Mutating a nanobody against an HNH nuclease domain-containing protein

The nanobody covers a mostly helical surface on an HNH nuclease domain-containing protein from a Puniceicoccaceae bacterium, where charged and hydrophobic side chains sit side by side and run into nearby loops. None of these binders has been made or assayed, so all structures and binding effects are predictions.

Target sequence: MSELKRFPIKYIRDYIKKDYKLRDKCYICGSEKNLELHHLFSISQLFNEWCIKNKVIEIDTVEKITSLREKFAIDCKHSLDHHNLFTLCKAHHQRLHTIYGQRYSNHLAPKIKNWLDIQKEKHGK

Starting nanobody: QVQLQESGGGLVQPGGSLRLSCAASGSIADYRFLGWYRQPPGKQREWVATITRAGRLYYADSVKGRFAISRDNAKNTVYLQMNDLKPEDTAVYYCNAFRLMADSWGQGTQVTVSS

Structure prediction before any mutation:
Amino acid sequence: MSELKRFPIKYIRDYIKKDYKLRDKCYICGSEKNLELHHLFSISQLFNEWCIKNKVIEIDTVEKITSLREKFAIDCKHSLDHHNLFTLCKAHHQRLHTIYGQRYSNHLAPKIKNWLDIQKEKHGK
Amino acid sequence: QVQLQESGGGLVQPGGSLRLSCAASGSIADYRFLGWYRQPPGKQREWVATITRAGRLYYADSVKGRFAISRDNAKNTVYLQMNDLKPEDTAVYYCNAFRLMADSWGQGTQVTVSS
């Protein structure tokens, strides 16, 4: 119980990510090697913001976290779905984080999406 | 991913009932969320109801106590029972089947609540 109160985000992230799958190629360069999944929106930030909006203060039981993570996923479906998942080779994934940081603010998501598209276009030349 | 087709819309008087059906082209058992959305005239599409893979039910506040979502996995069909209909329930109703790697929508069915 105390571990749940201190670390609820693990139970949220694991629930959300369990159905995520890599695509077969890097979004930017088409490489089929060393592929990693990038979620454009941080699940932690989405969940924290959702908790504030929904006045969620304490998550202390397995039953409570189970219903909350379903409600969270329903409410934030657009941000969590596959349109905001990108498969990147390790090199381009590292490049993204070098530019924007490992834990960038979700308000940067449109700018990062634009960067991804520009990089993809450069490799199309 | 499945193809969805809604049916059961129509014209009904205030206080009346309708049952919407959503037929899927294949199995809906693996979809994390099955649900209904609606788009009122001149407004954005809004969430109405969801049934999860585990069977838990969620409703928008505006429809709680009046609408009931259900599913029949053997028939690959999702239902929305709409009771005590009000003019503000007038909208095109869309069925949705969602798993994080696939998001399927029907073409919609018109519901009109008018005297």

Numbering is sequential along each chain, without an antibody scheme. All mutations are in the binder, and each mutant is compared with the parent, the best design so far.

Arg32Ile underperforms in silico. In CDR1, Arg32 lies against target Tyr15, hydrogen-bonds to its backbone and forms a salt bridge with Asp19. Isoleucine can offer neither polar interaction. The mutant cannot be placed reliably on the target, so the explanation is an inference from the parent's contacts.

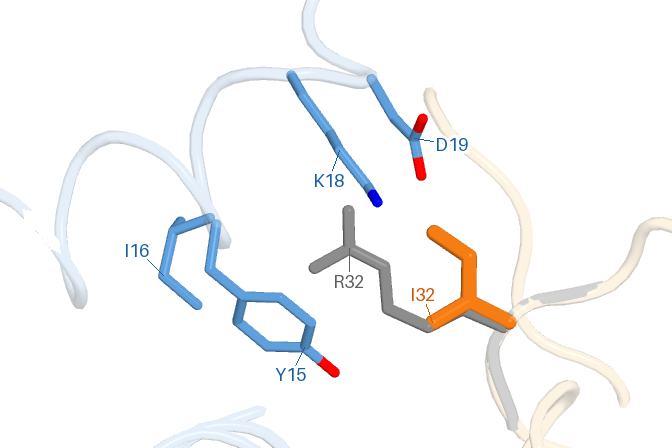
Arg32Ile overlaid on the parent's pose near Tyr15 and Asp19, with the old side chain gray, the new one orange and target residues blue. The close-ups each come from a single predicted structure, whose polar contacts are dashed; the text counts only contacts that most of the models share.

Thr50Tyr/Thr52Trp/Leu100Ile is a poorer predicted binder. The CDR2 threonines touch target Ile74 and Glu70, respectively, while Leu100 in CDR3 contacts Ile16, Tyr20 and Leu80. Large rings may crowd the helix, and isoleucine branches differently from leucine, but no dependable complex emerges and the blame cannot be divided.

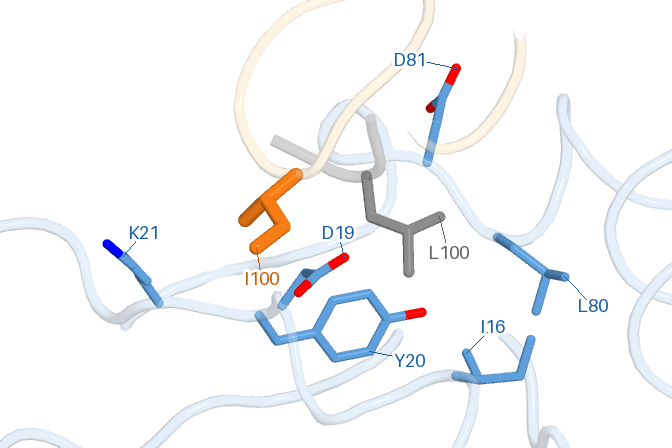
Leu100Ile overlaid on the parent's pose near target Ile16, Tyr20 and Leu80.

With Arg32Tyr, predicted affinity decreases. Tyrosine could in principle pack against target Tyr15 and donate a hydrogen bond, but it has no charge to pair with Asp19. The binding mode becomes uncertain.

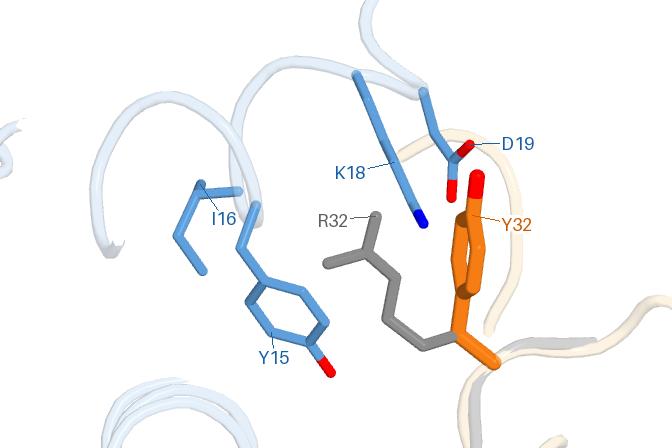
Arg32Tyr overlaid on the parent's pose beside target Tyr15 and Asp19.

Phe33Met underperforms in silico. This CDR1 ring rests on target Ala73 and Ile74. Methionine is also hydrophobic, yet gives no well-defined complex, suggesting that the flat, rigid shape matters too.

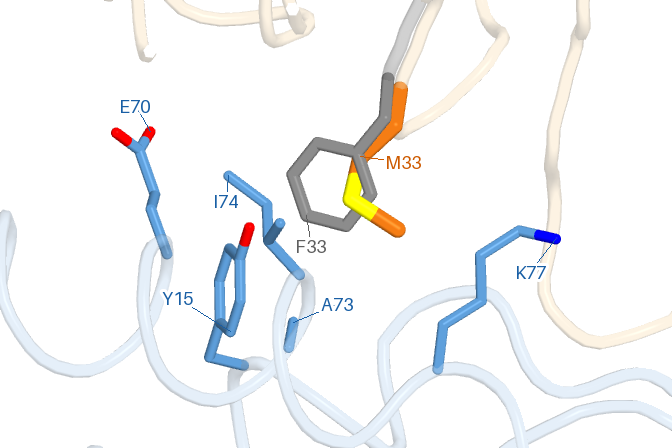
Phe33Met next to target Ala73 and Ile74.

Leu100Gly lowers predicted affinity. Glycine removes the side chain that meets target Ile16, Tyr20 and Leu80. It may also loosen CDR3 where its backbone hydrogen-bonds to that of His82, though the mutant's placement is too doubtful to tell.

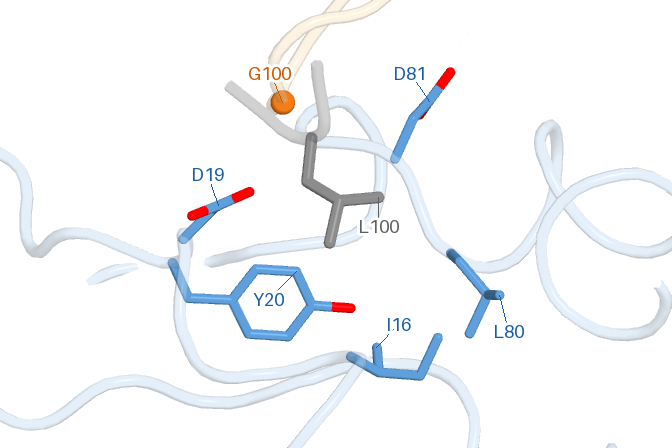
Leu100Gly overlaid on the parent's pose near target Ile16, Tyr20 and Leu80.

Thr52Asn makes a poorer predicted binder, with no trustworthy pose. Thr52 sits against target Glu70. Asparagine is more polar and lacks the compact branch next to the backbone, so it probably fits this contact less well.

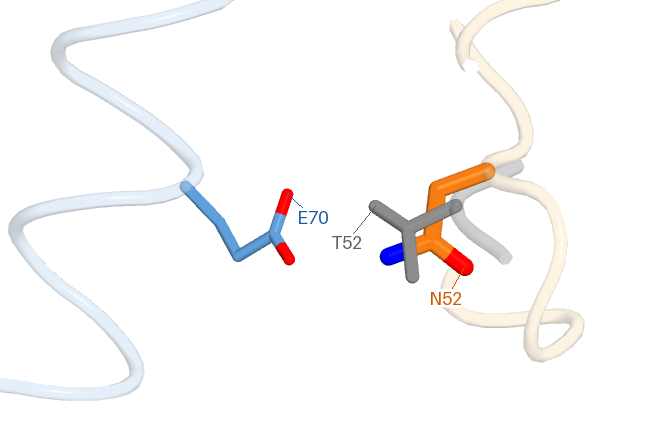
Thr52Asn beside target Glu70.

Predicted affinity also decreases with Thr50Ser. Serine keeps the hydroxyl but drops the methyl group, which plausibly supplies the contact with target Ile74. The modelled docking is too unsure to confirm this.

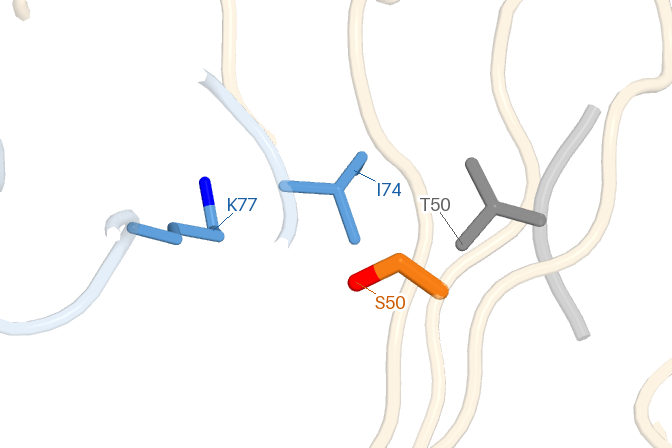
Thr50Ser near target Ile74 and Lys77.

Thr52Ile underperforms in silico. Isoleucine keeps threonine's branching but swaps the hydroxyl for a longer ethyl group. No convincing pose results, perhaps because there is little room against target Glu70.

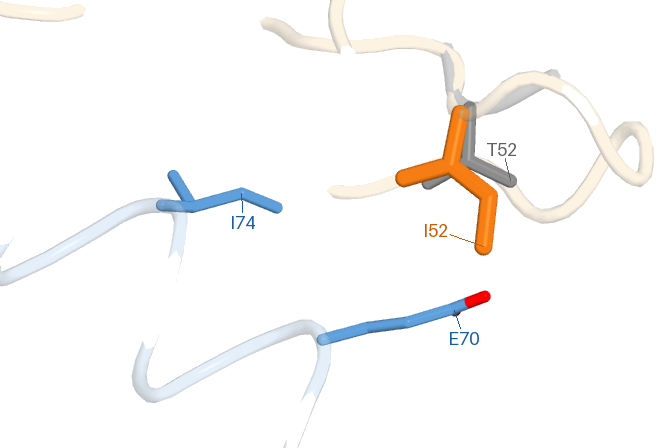
Thr52Ile overlaid on the parent's pose near target Glu70 and Ile74.

Arg32Phe is a poorer predicted binder and finds no settled position. A phenyl ring cannot replace the hydrogen bond to target Tyr15 or the salt bridge to Asp19. Isoleucine, tyrosine and phenylalanine all give up arginine's charge and reach, which is the likely common cause.

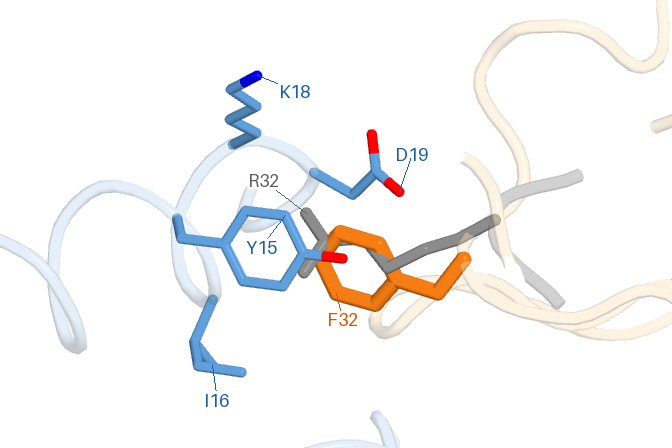
Arg32Phe beside target Tyr15 and Asp19.

With Met101Asp, predicted affinity falls. Met101 in CDR3 leans on target Tyr20 and His82. Aspartate is too short and polar to mimic that packing and might be repelled by Asp19, although the mutant offers no reliable structure to check.

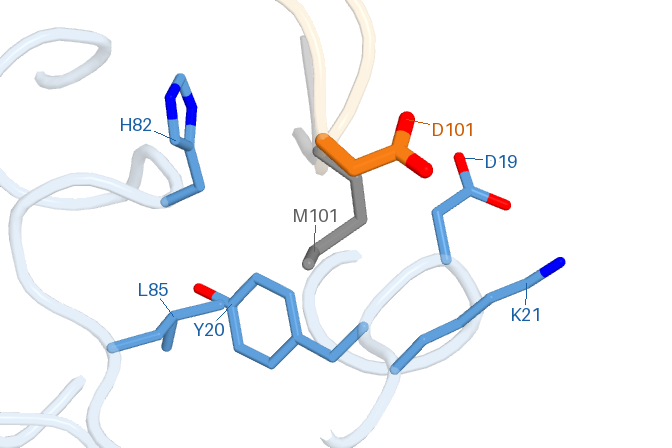
Met101Asp overlaid on the parent's pose near target Asp19, Tyr20 and His82.

Phe33Tyr underperforms in silico, and its orientation on the target is unresolved. The only addition is a hydroxyl on the ring that covers target Ala73 and Ile74. That spot may lack either the space or a polar partner for it.

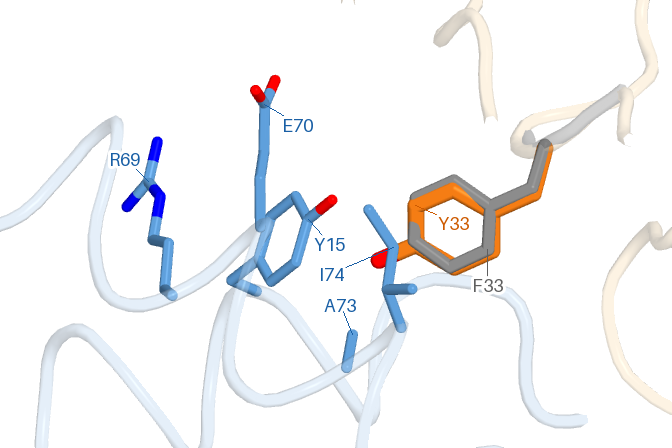
Phe33Tyr near target Glu70, Ala73 and Ile74.

Arg53Ser increases predicted affinity by a large margin. Arg53 in CDR2 holds a positive charge close to target Lys18, whereas serine makes no persistent contact, so relief of repulsion is the likely benefit. Elsewhere, binder Thr52 gains a hydrogen bond to Glu70, and framework Tyr37 loses its bond to Lys77. This mutant becomes the parent.

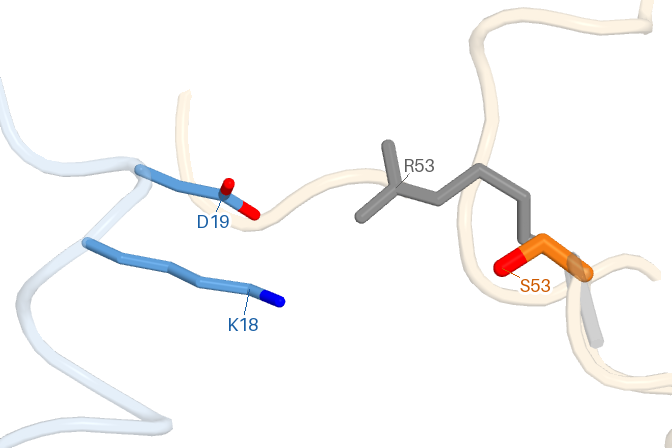
Arg53Ser near target Lys18 and Asp19.

Thr52Val outperforms its Ser53 parent in silico. Valine gives up the new hydrogen bond to target Glu70 but still packs against that residue. It is nearly the same shape as threonine, unlike asparagine and isoleucine, which were tested on the starting design. A small branched side chain thus seems more important than a hydroxyl, although the contacts alone do not explain the gain. Val52 is carried forward.

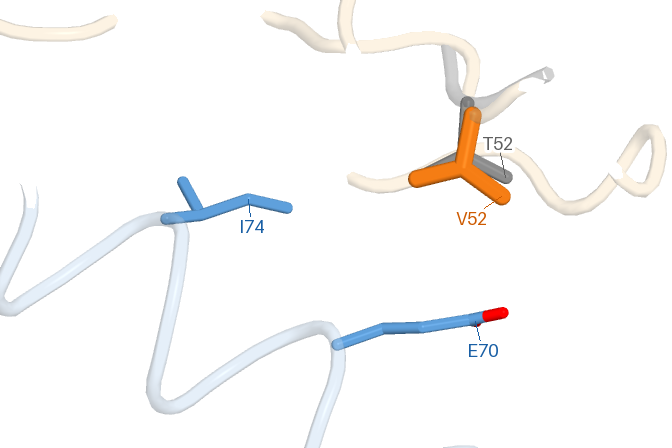
Thr52Val next to target Glu70 and Ile74.

Phe98Tyr/Arg99Tyr/Ala102Glu, all in CDR3, is a better predicted binder. Tyr98 keeps the parent's contact with target Lys77 and also reaches Asp81. Arg99 only grazes Asp19, and Tyr99 has no consistent partner. Glu102 lies against His82, which alanine hardly reaches. Lys77 also picks up packing from binder Phe33 and hydrogen bonds from Tyr37 and Asn96, while Leu100 loses its contacts with Ile16 and Tyr20 and its backbone bond to His82. Better enclosure of Lys77 may outweigh those losses, but no single mutation can be credited. All three enter the parent.

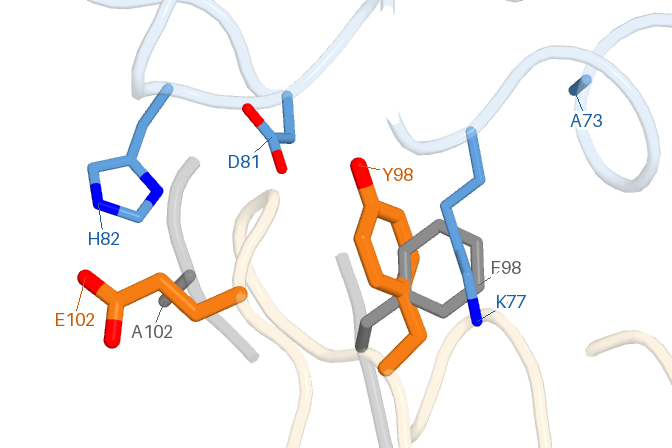
Phe98Tyr and Ala102Glu near target Lys77, Asp81 and His82.

With Phe33Ser/Ser53Lys/Asn96Phe, predicted affinity decreases sharply. Ser33 removes the ring covering target Ala73, Ile74 and Lys77, Lys53 returns a positive charge near Lys18, and Phe96 cannot hydrogen-bond to Lys77 as asparagine does. Any of these could contribute, and the complex is too uncertain to separate them. The parent stays.

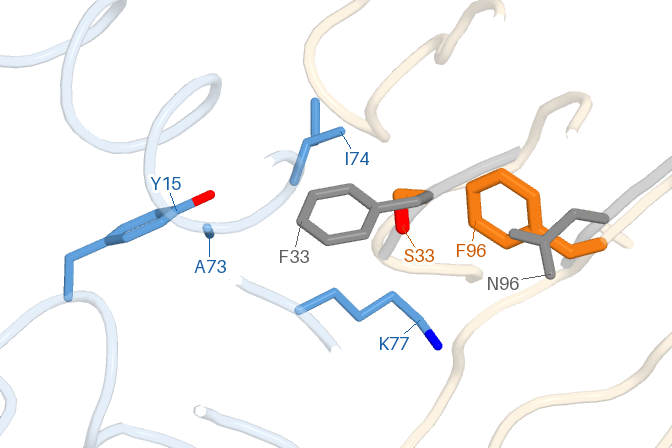
Phe33Ser and Asn96Phe near target Ala73, Ile74 and Lys77.

Arg56Lys/Tyr58Arg/Asp103His is a far poorer predicted binder, without a credible pose. In CDR2, Arg56 forms a salt bridge with target Glu70, and Tyr58 hydrogen-bonds to Glu70 while lying across Lys71 and Ile74. Lys56 keeps the charge with a different geometry, but Arg58 trades the ring for a positive charge near Lys71. In CDR3, His103 gives up the salt bridge to Lys77, presumably a cost even though it removes a like charge near Asp81. The individual effects are unknown.

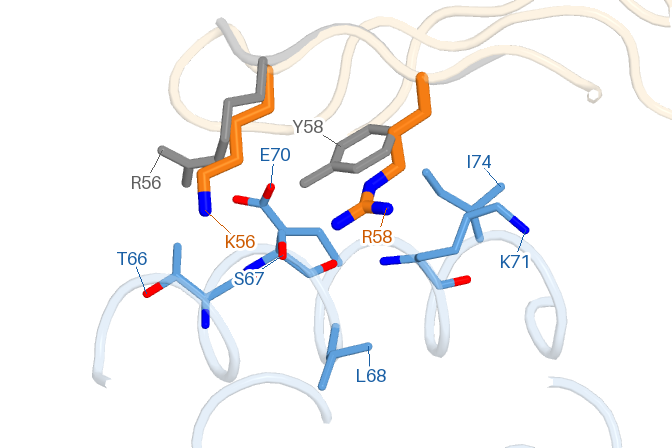
Tyr58Arg and Arg56Lys overlaid on the parent's pose near target Glu70, Lys71 and Ile74.

The best design overall is Thr52Val/Arg53Ser/Phe98Tyr/Arg99Tyr/Ala102Glu. Its predicted binding is far better than that of the starting nanobody, and its modelled interface is moderately confident.

Final nanobody: QVQLQESGGGLVQPGGSLRLSCAASGSIADYRFLGWYRQPPGKQREWVATIVSAGRLYYADSVKGRFAISRDNAKNTVYLQMNDLKPEDTAVYYCNAYYLMEDSWGQGTQVTVSS

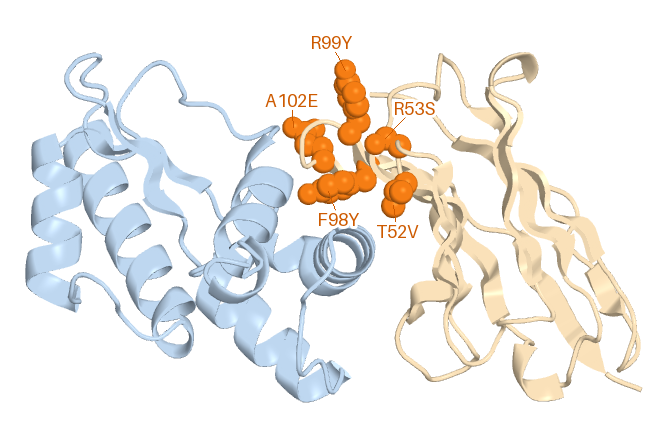
The whole final complex, with the target pale blue, the binder pale orange and side chains that differ from the start as orange spheres.

Along the target helix from Glu70 to Lys77, the predictions favor closely fitted side chains. Binder Phe33 and Thr50, together with framework Trp47, cover Ile74, while Arg56, Tyr58 and a compact Val52 meet Glu70. Target Lys77 is best served, in these models, by hydrogen bonds from Tyr37 and Asn96, a negative charge at 103 and aromatic packing from Phe33 and Tyr98.

At target Tyr15 and Asp19, the predictions favor arginine at binder position 32, even though it lies near Lys18, but a small neutral residue at 53. Around target Tyr20 and His82 they favor a long hydrophobic side chain at 101, where the final design's methionine also reaches Leu85 and bonds to His82 through the backbone. The changes to avoid, going by the computed results, are a positive charge at 53, a hydrophobic or aromatic replacement at 32, even modest alterations to Phe33 or Thr50, extra bulk at 52, glycine at 100 and aspartate at 101.